# An antibody Fv against a Pedobacter GntR family regulator

The surface this antibody covers is built largely from two helical stretches of its target, a regulatory GntR family protein from Pedobacter, and the loops that follow them. It mixes hydrophobic side chains with exposed charges.

Target: MNNLDNEIESKREPELPIYRKLALSLATDIKAGMYKIGALIPSIGESSKLHGLSIPTIAAAYDLLKKHGIIGLNVSNRYAVKSKNLERFLAEELKMTRQARSQSK

Starting Fv: VH: EVQLVESGGGLVQPGGSLRLSCAASGFTFGIRDAHWVRQSPGKGLEWVARIFINLGIPRYADSVKGRFTISADTSKNTAYLQMNSLRAEDTAIYYCSRLDPRLGGGFAYWGQGTLVTVSS VL: DIQMTQSPILLSASVGDRVTITCRASQDVDSYLAWYQQRTNGSPRLLIYSASSLASGVPSRFSGSRSGTDFTLTISSLQPEDEADYYCQQNDDYPHTFGAGTKVEIK

Predicted complex (target, then binder):
């Protein structure tokens, strides 16, 4: 299956690009306690295999979380949770989701 | 504490339809993914379908594409497998399963299974 | 599809024996390999993930290793409760495929 099939299948939910949905999903998992501060998250390669998504898509999601201070590279060059802007990030992404749904209706 | 409970299995004729449900409870994080894996004497364990709920991206084994549809209702913490145009080779115990991303993509959580029998 | 070939199909051993089950992938799957235990009338239970990492709550007598495309599950001292079917599974590429299984019996 290709990107066109994904686009057709998701036409009822045109809220956010896939990389933003992935970032939101990971942030939600962090908030729910799946990862503690300092815990490793899956590498970009591992996450690509897990989700069946391209490396650039995973990297974009991780860059978004990194820019918000939610994750960062540790001394072992692995992504780990920092969680400093979690509530703000979640509020902004939920606001963008509601705006996208309202406009697409 | 953590539970996945499948339901909806039964006896059905070839060409028929069934809808399986997988209710999730006891997770400290929201439903993120849902997987269906089936087990039969002839084929053993076979991955069938998965969806990442928050991404809305389903994927299917070639043997079920076009016939099965995976979906979820996050308000009920429940995943579904709609099975249409059933064939004898679809006879199996159907498990729902869930990943824990901390565990290398392994299926960390399994329900008890629900039996689907496709027979005249 | 990546084919996973398990051997032996049936293994009969005594309590205390060292038991080894092998699984060969038809192509490189890196360390994206899991092992499951399934007792009679039970559901699969994750034992090993990422080829060699022990899942939570799994006894330390279980271990996993990788050599290229060959993977091994070892039970260092077989216990009565280890009587079960064992499956490998690759999760490197879709579809995520399983081995045919190994039945472990107590003599």
């Amino acid at each position: 299956m290709n990107n066109l099939d994904n686009e057709i299948e998701s036409k009822r939910e045109p809220e956010l690009p896939i990389y933003r949905k992935l970032a939101l999903s990971l942030a939600t998992d962090i908030k729910a306690g799946m990862y503690k501060i300092g815990a490793l998250i899956p590498s970009i390669g591992e996450s690509s295999k897990l989700h069946g998504l391209s490396i650039p898509t995973i990297a974009a999601a991780y860059d978004l979380l990194k820019k918000h201070g939610i994750i960062g590279l540790n001394v072992s060059n692995r992504y780990a949770v920092k969680s400093k802007n979690l509530e703000r990030f979640l509020a902004e992404e939920l606001k963008m989701t509601r705006q996208a749904r309202s406009q697409s209706k | 504490e953590v539970q996945l409970v499948e339901s909806g299995g039964g006896l059905v004729q070839p060409g028929g339809s069934l809808r399986l449900s997988c209710a999730a409870s006891g997770f400290t994080f929201g439903i993120r993914d849902a997987h269906w894996v089936r087990q039969s004497p002839g084929k053993g364990l076979e991955w069938v379908a998965r969806i990442f709920i928050n991404l809305g991206i389903p994927r299917y084994a070639d043997s079920v594409k076009g016939r099965f549809t995976i979906s979820a209702d996050t308000s009920k913490n429940t995943a579904y497998l709609q099975m249409n145009s059933l064939r004898a080779e679809d006879t199996a115990i159907y498990y729902c399963s869930r990943l824990d991303p901390r565990l290398g993509g392994g299926f960390a959580y399994w329900g008890q299974g629900t039996l689907v029998t496709v027979s005249s | 599809d990546i084919q996973m070939t398990q051997s032996p199909i049936l293994l009969s051993a005594s309590v205390g024996d060292r038991v080894t089950i092998t699984c060969r992938a038809s192509q490189d799957v890196d360390s994206y390999l899991a092992w499951y235990q399934q007792r009679t009338n039970g559901s699969p239970r994750l034992l090993i993930y990422s080829a060699s990492s022990l899942a939570s709550g799994v006894p330390s007598r279980f271990s996993g290793s990788r050599s290229g495309t060959d993977f091994t599950l070892t039970i260092s001292s077989l216990q009565p409760e280890d009587e079960a079917d064992y499956y490998c599974q690759q999760n490197d590429d879709y579809p995520h495929t399983f081995g045919a299984g190994t039945k472990v019996e107590i003599k």

Every structure and outcome here is a computed prediction, with no laboratory measurement behind it. Binder residues carry HC or LC, for heavy or light chain; unprefixed residues belong to the target. Numbering runs sequentially along each chain. Each design is compared with the parent, the best design up to that point.

## Around HC CDR2

With HC Ile57→Leu/LC Ser53→Asn, predicted binding comes out stronger than for the starting Fv. HC Ile57 only grazes Ile18 and Leu53, whereas leucine, branching farther from the backbone, packs against Leu53. LC position 53 stays off the target, so that packing is the likelier cause, although HC Leu55 loses His51 and HC Arg59 loses its bond to Gly52. This becomes the parent.

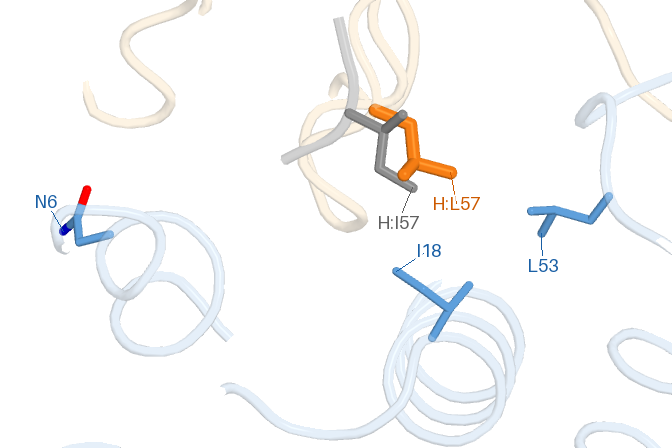
HC Ile57→Leu near Ile18 and Leu53, with the old side chain gray, the new one orange and target residues blue. Dashes in these pictures mark polar contacts in a single prediction; a bond that most other predictions lack is treated as absent in the text.

When HC Arg32→Lys/HC Leu55→Asn/HC Pro101→Arg/LC Tyr94→Phe is introduced, the modelled complex is far weaker. The parent has a salt bridge from HC Arg32 to Asp29, with HC Leu55 against Lys21 and Leu22 and HC Pro101 against Met34. The new design finds no reliable placement, so we cannot say which loss matters.

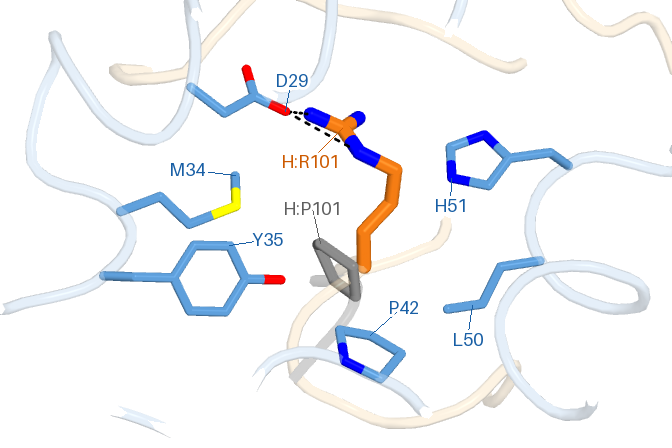
HC Pro101→Arg near Met34, Tyr35 and Leu50.

Design HC Pro58→Ile/LC Val29→Ile is predicted to enhance affinity. Neither position touched the target steadily before. Now HC Ile58 packs on Ile8 and Ser10 and makes a backbone-to-backbone hydrogen bond with Ile8, plausibly helped by the amide hydrogen that proline lacks. HC Leu55 also regains His51. We carry both replacements forward.

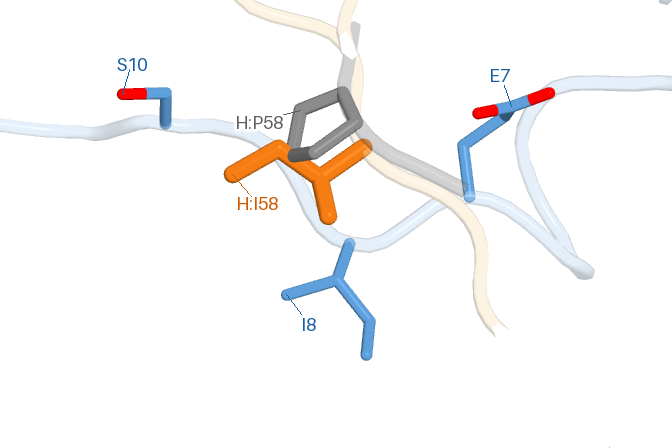
HC Pro58→Ile near Glu7, Ile8 and Ser10.

## The Met34 and Lys49 patches

For HC Leu55→Ile/HC Pro101→Leu/HC Gly105→Ser/LC Tyr32→Gln, the computed verdict is much worse binding. HC Ile55 loses His51, HC Leu101 trades Met34 for Leu50, and HC Arg102 loses its bond to the Met34 backbone. LC Gln32 still lies against Lys49, and HC Ser105 remains peripheral. The loosened hold on Met34 and His51 may outweigh the new contacts elsewhere.

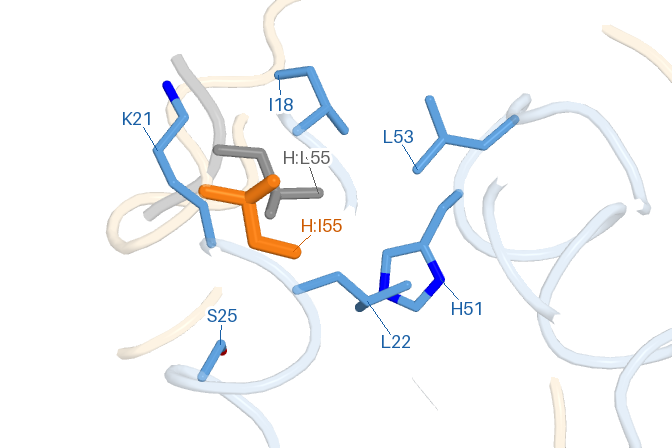
HC Leu55→Ile near Lys21, Leu22 and His51.

With HC Pro101→Ser/LC Tyr32→Thr/LC Asp92→Gly/LC Tyr94→Ser, predicted binding falls below the parent's. HC Ser101 swaps Met34 packing for a hydrogen bond to Tyr35. The smaller LC side chains give up both the packing and the salt bridge at Lys49, and the antibody shifts. One new hydrogen bond seems poor compensation.

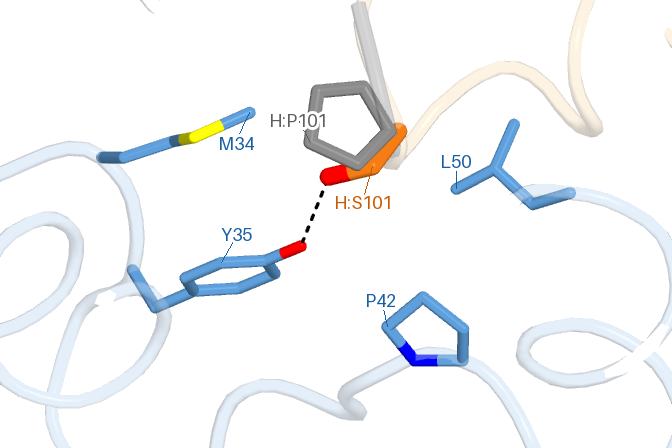
HC Pro101→Ser near Met34 and Tyr35.

## HC CDR1 and the Asp29 helix

When HC Thr28→Pro/HC Phe29→Asn is introduced, the modelled complex is about as tight as before. HC Asn29 exchanges the ring's packing on Ala32, Gly33 and Met34 for a hydrogen bond to Asp29, while HC Pro28 just brushes Ala32. The trade looks even, and the parent stays.

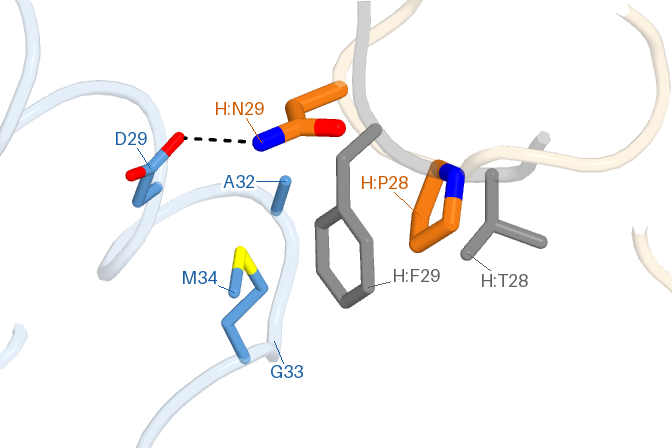
HC Thr28→Pro/HC Phe29→Asn near Asp29, Ala32 and Met34.

Design HC Arg32→Lys/HC Asp33→Asn is predicted to roughly preserve affinity. The shorter lysine loses the Asp29 salt bridge and only skims Thr28, and HC position 33 remains out of contact. A new bond from LC Tyr94 to the Leu50 backbone may offset the loss. Again we keep the parent.

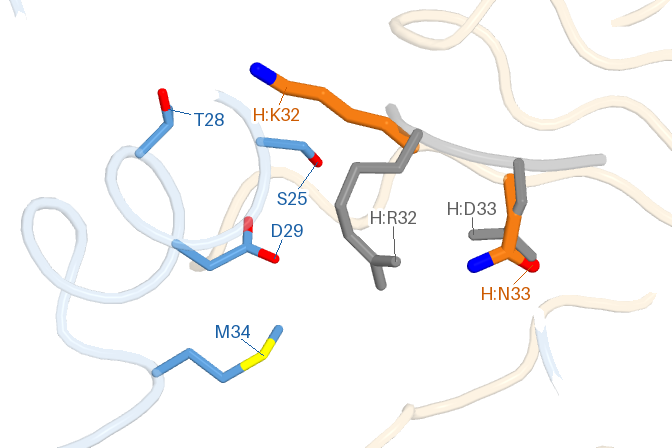
HC Arg32→Lys/HC Asp33→Asn near Thr28 and Asp29.

## HC CDR2 and its neighbors

For HC Leu57→Val/LC Tyr32→Ile, the computed verdict is worse binding. HC Leu57 packs on Glu7, Ile18 and Leu53 in the parent, but valine hardly reaches Ile18. Since LC Ile32 keeps contact with Lys49, the shortened HC side chain is the clearer suspect, though losing the aromatic ring could also count.

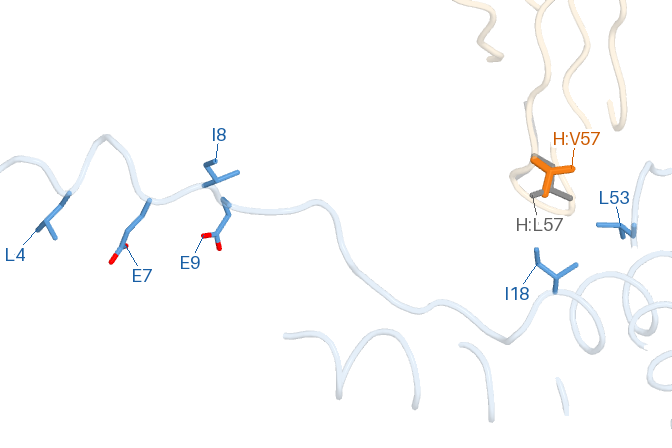
HC Leu57→Val near Glu7, Ile18 and Leu53.

With HC Gly56→Tyr/HC Leu57→Phe, predicted binding comes out weaker. HC Tyr56 packs on Ile8, Ser10 and Arg12 but loses glycine's backbone bond to Ser10. HC Phe57 keeps only Leu53 of leucine's partners. Even with a new salt bridge from HC Lys65 to Asp5, extra bulk appears to fit this loop poorly.

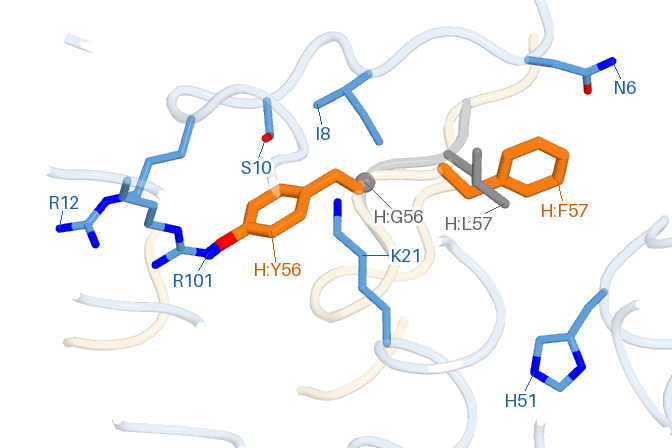
HC Gly56→Tyr/HC Leu57→Phe near Ile8, Ser10 and Arg12.

When HC Ala34→Val/HC Asn54→Glu is introduced, the modelled complex is essentially no different. HC Glu54 drops asparagine's hydrogen bond to Ser25 and merely grazes Lys21, while HC Val34 stays off the target. LC Tyr94 again bonds to the Leu50 backbone, perhaps compensating. The parent is retained.

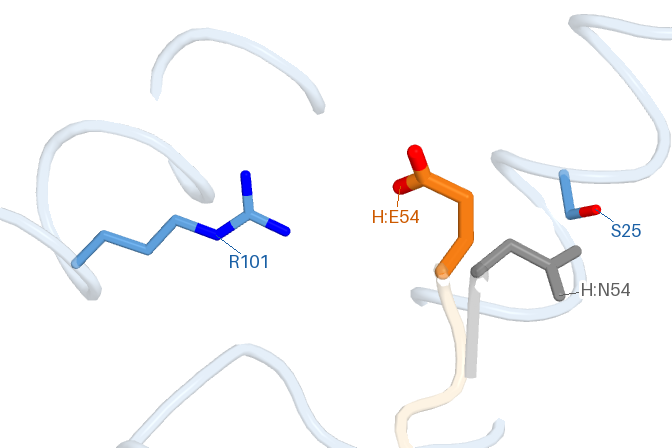
HC Asn54→Glu near Ser25.

## HC CDR3 and the light chain

Design HC Pro101→Arg/HC Arg102→Ser is predicted to lower affinity. HC Arg101 brushes several residues without reproducing proline's packing on Met34. HC Ser102 abandons the bond to the Met34 backbone and the packing on Met34 and Tyr35. Arginine's long stem and hydrogen-bonding tip apparently cannot do the same job from one position earlier.

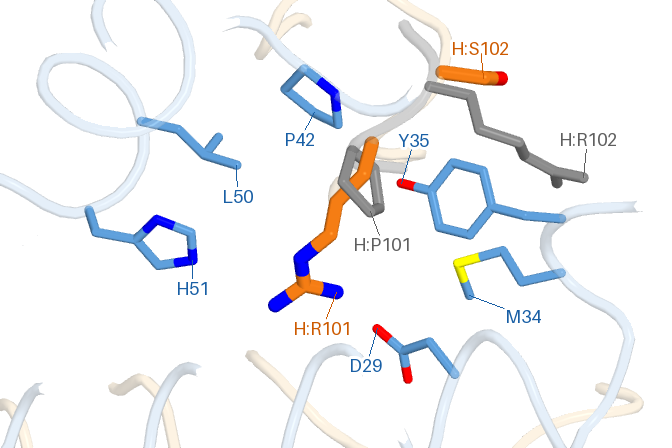
HC Pro101→Arg/HC Arg102→Ser near Met34, Tyr35 and Pro42.

For HC Phe29→Leu/HC Leu57→Phe/LC Tyr32→Leu/LC Asp92→Tyr, the computed verdict is far worse binding. HC Leu29 leaves Met34, HC Phe57 trades leucine's partners for Ile8, and HC Arg50 loses its bond to His51. Both new LC side chains touch Lys49, but neither can make a salt bridge. These losses probably add up.

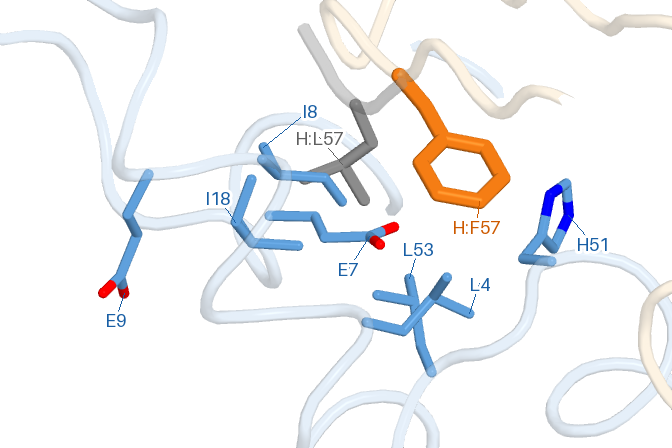
HC Leu57→Phe near Ile8, Ile18 and Leu53.

## From Ser25 to Gly52

With HC Phe29→Asn/HC Arg32→Lys/HC Arg50→Thr/HC Asn54→Glu, predicted binding comes out stronger. HC Asn29 bonds to Asp29. HC Lys32 keeps the Asp29 salt bridge and adds hydrogen bonds to Thr28 and the Ser25 backbone, while HC Glu54 bonds to and packs on Ser25. HC Thr50 gives up arginine's links to Glu7 and His51, but HC Arg59 now binds the His51 and Gly52 backbone.

Three of these replacements appeared earlier in designs that changed little. Removing HC Arg50 may let the polar network settle, though that change is never tested alone. All four enter the parent.

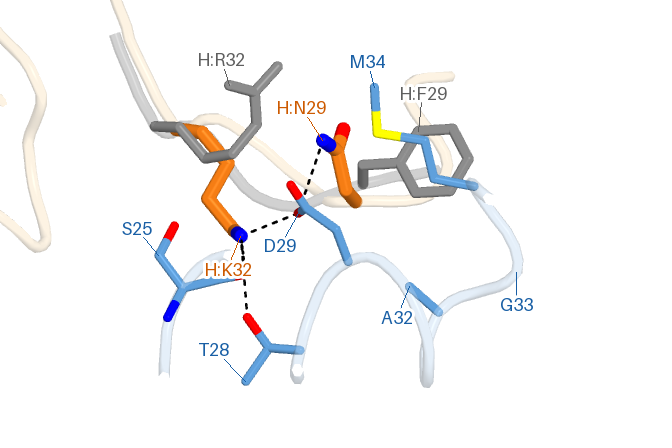
HC Phe29→Asn/HC Arg32→Lys near Ser25, Thr28 and Asp29.

When HC Glu54→Tyr/HC Leu55→Tyr is introduced, the modelled complex is weaker. HC Tyr54 packs on Leu24 and Ser25 but loses the hydrogen bond. HC Tyr55 extends leucine's contacts to Ile18 and Leu53 and bonds to His51. Meanwhile HC Leu57 loses Leu53 and HC Arg59 loses His51, suggesting that the rings displace their neighbors.

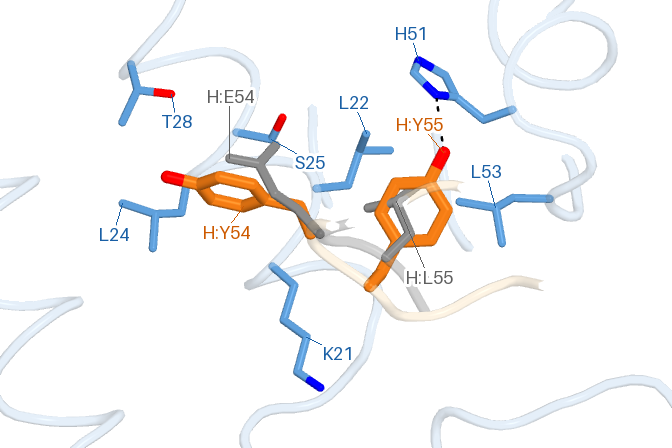
HC Glu54→Tyr/HC Leu55→Tyr near Leu22, Ser25 and His51.

Design HC Leu99→Phe/LC Tyr94→Gly is predicted to leave affinity about level. HC Phe99 packs on Leu50 as leucine does, and LC Tyr94 had only glancing contacts with Leu50 and Gly52 to lose. Both positions seem tolerant, and the parent stands.

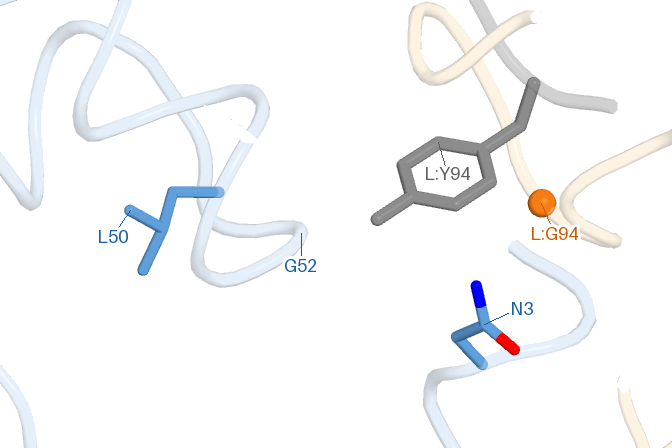
LC Tyr94→Gly near Leu50 and Gly52.

For HC Leu55→Val/HC Leu57→Lys/LC Asp92→Tyr/LC Tyr94→Ala, the computed verdict is much worse binding. HC Val55 loses His51, and HC Lys57 trades packing on Ile18 and Leu53 for a bond to the Gly52 backbone. The antibody shifts, and HC Arg59 loses its backbone bonds. LC Asp93 takes over the Lys49 salt bridge from LC position 92, apparently without making up for the rest.

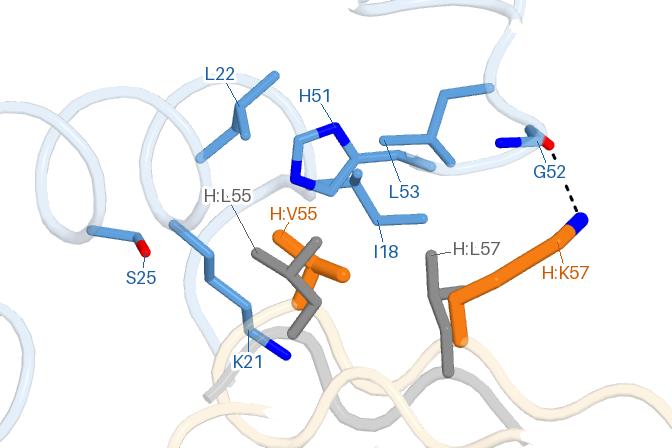
HC Leu55→Val/HC Leu57→Lys near Ile18, His51 and Leu53.

## What this surface asks of a binder

The best design carries HC Phe29→Asn/HC Arg32→Lys/HC Arg50→Thr/HC Asn54→Glu/HC Ile57→Leu/HC Pro58→Ile/LC Val29→Ile/LC Ser53→Asn. It is predicted to bind far better than the starting Fv, with a confidently modelled interface.

Final Fv: VH: EVQLVESGGGLVQPGGSLRLSCAASGFTNGIKDAHWVRQSPGKGLEWVATIFIELGLIRYADSVKGRFTISADTSKNTAYLQMNSLRAEDTAIYYCSRLDPRLGGGFAYWGQGTLVTVSS VL: DIQMTQSPILLSASVGDRVTITCRASQDIDSYLAWYQQRTNGSPRLLIYSASNLASGVPSRFSGSRSGTDFTLTISSLQPEDEADYYCQQNDDYPHTFGAGTKVEIK

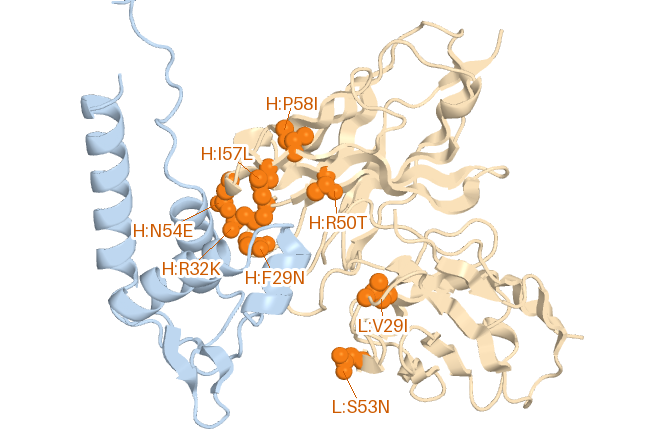
The final complex, with the target pale blue, the binder pale orange and side chains that differ from the start as orange spheres.

The predictions favor leucines at HC 55 and 57, covering Ile18, Lys21, Leu22, His51 and Leu53. Beside them, HC Phe52 and a hydrophobic side chain at HC 99 cover Leu50, and HC Arg59 binds the His51 and Gly52 backbone. HC Pro101 and HC Arg102 hold the Met34 and Tyr35 patch, while LC Tyr32 and LC Asp92 give Lys49 a ring to lie against and a complementary charge.

Along Ser25, Thr28 and Asp29, the predictions favor polar partners at HC 29, 32 and 54, in combination with threonine at HC 50. They also favor isoleucine over proline at HC 58, although its contacts with Ile8 and Ser10 are not prominent in the final model.

They disfavor shorter, aromatic or charged substitutes for the two leucines, disturbing the HC Pro101 and HC Arg102 pair, and stripping Lys49 of its partners. Because replacements always come in groups, these preferences are firmer for each patch than for any single residue.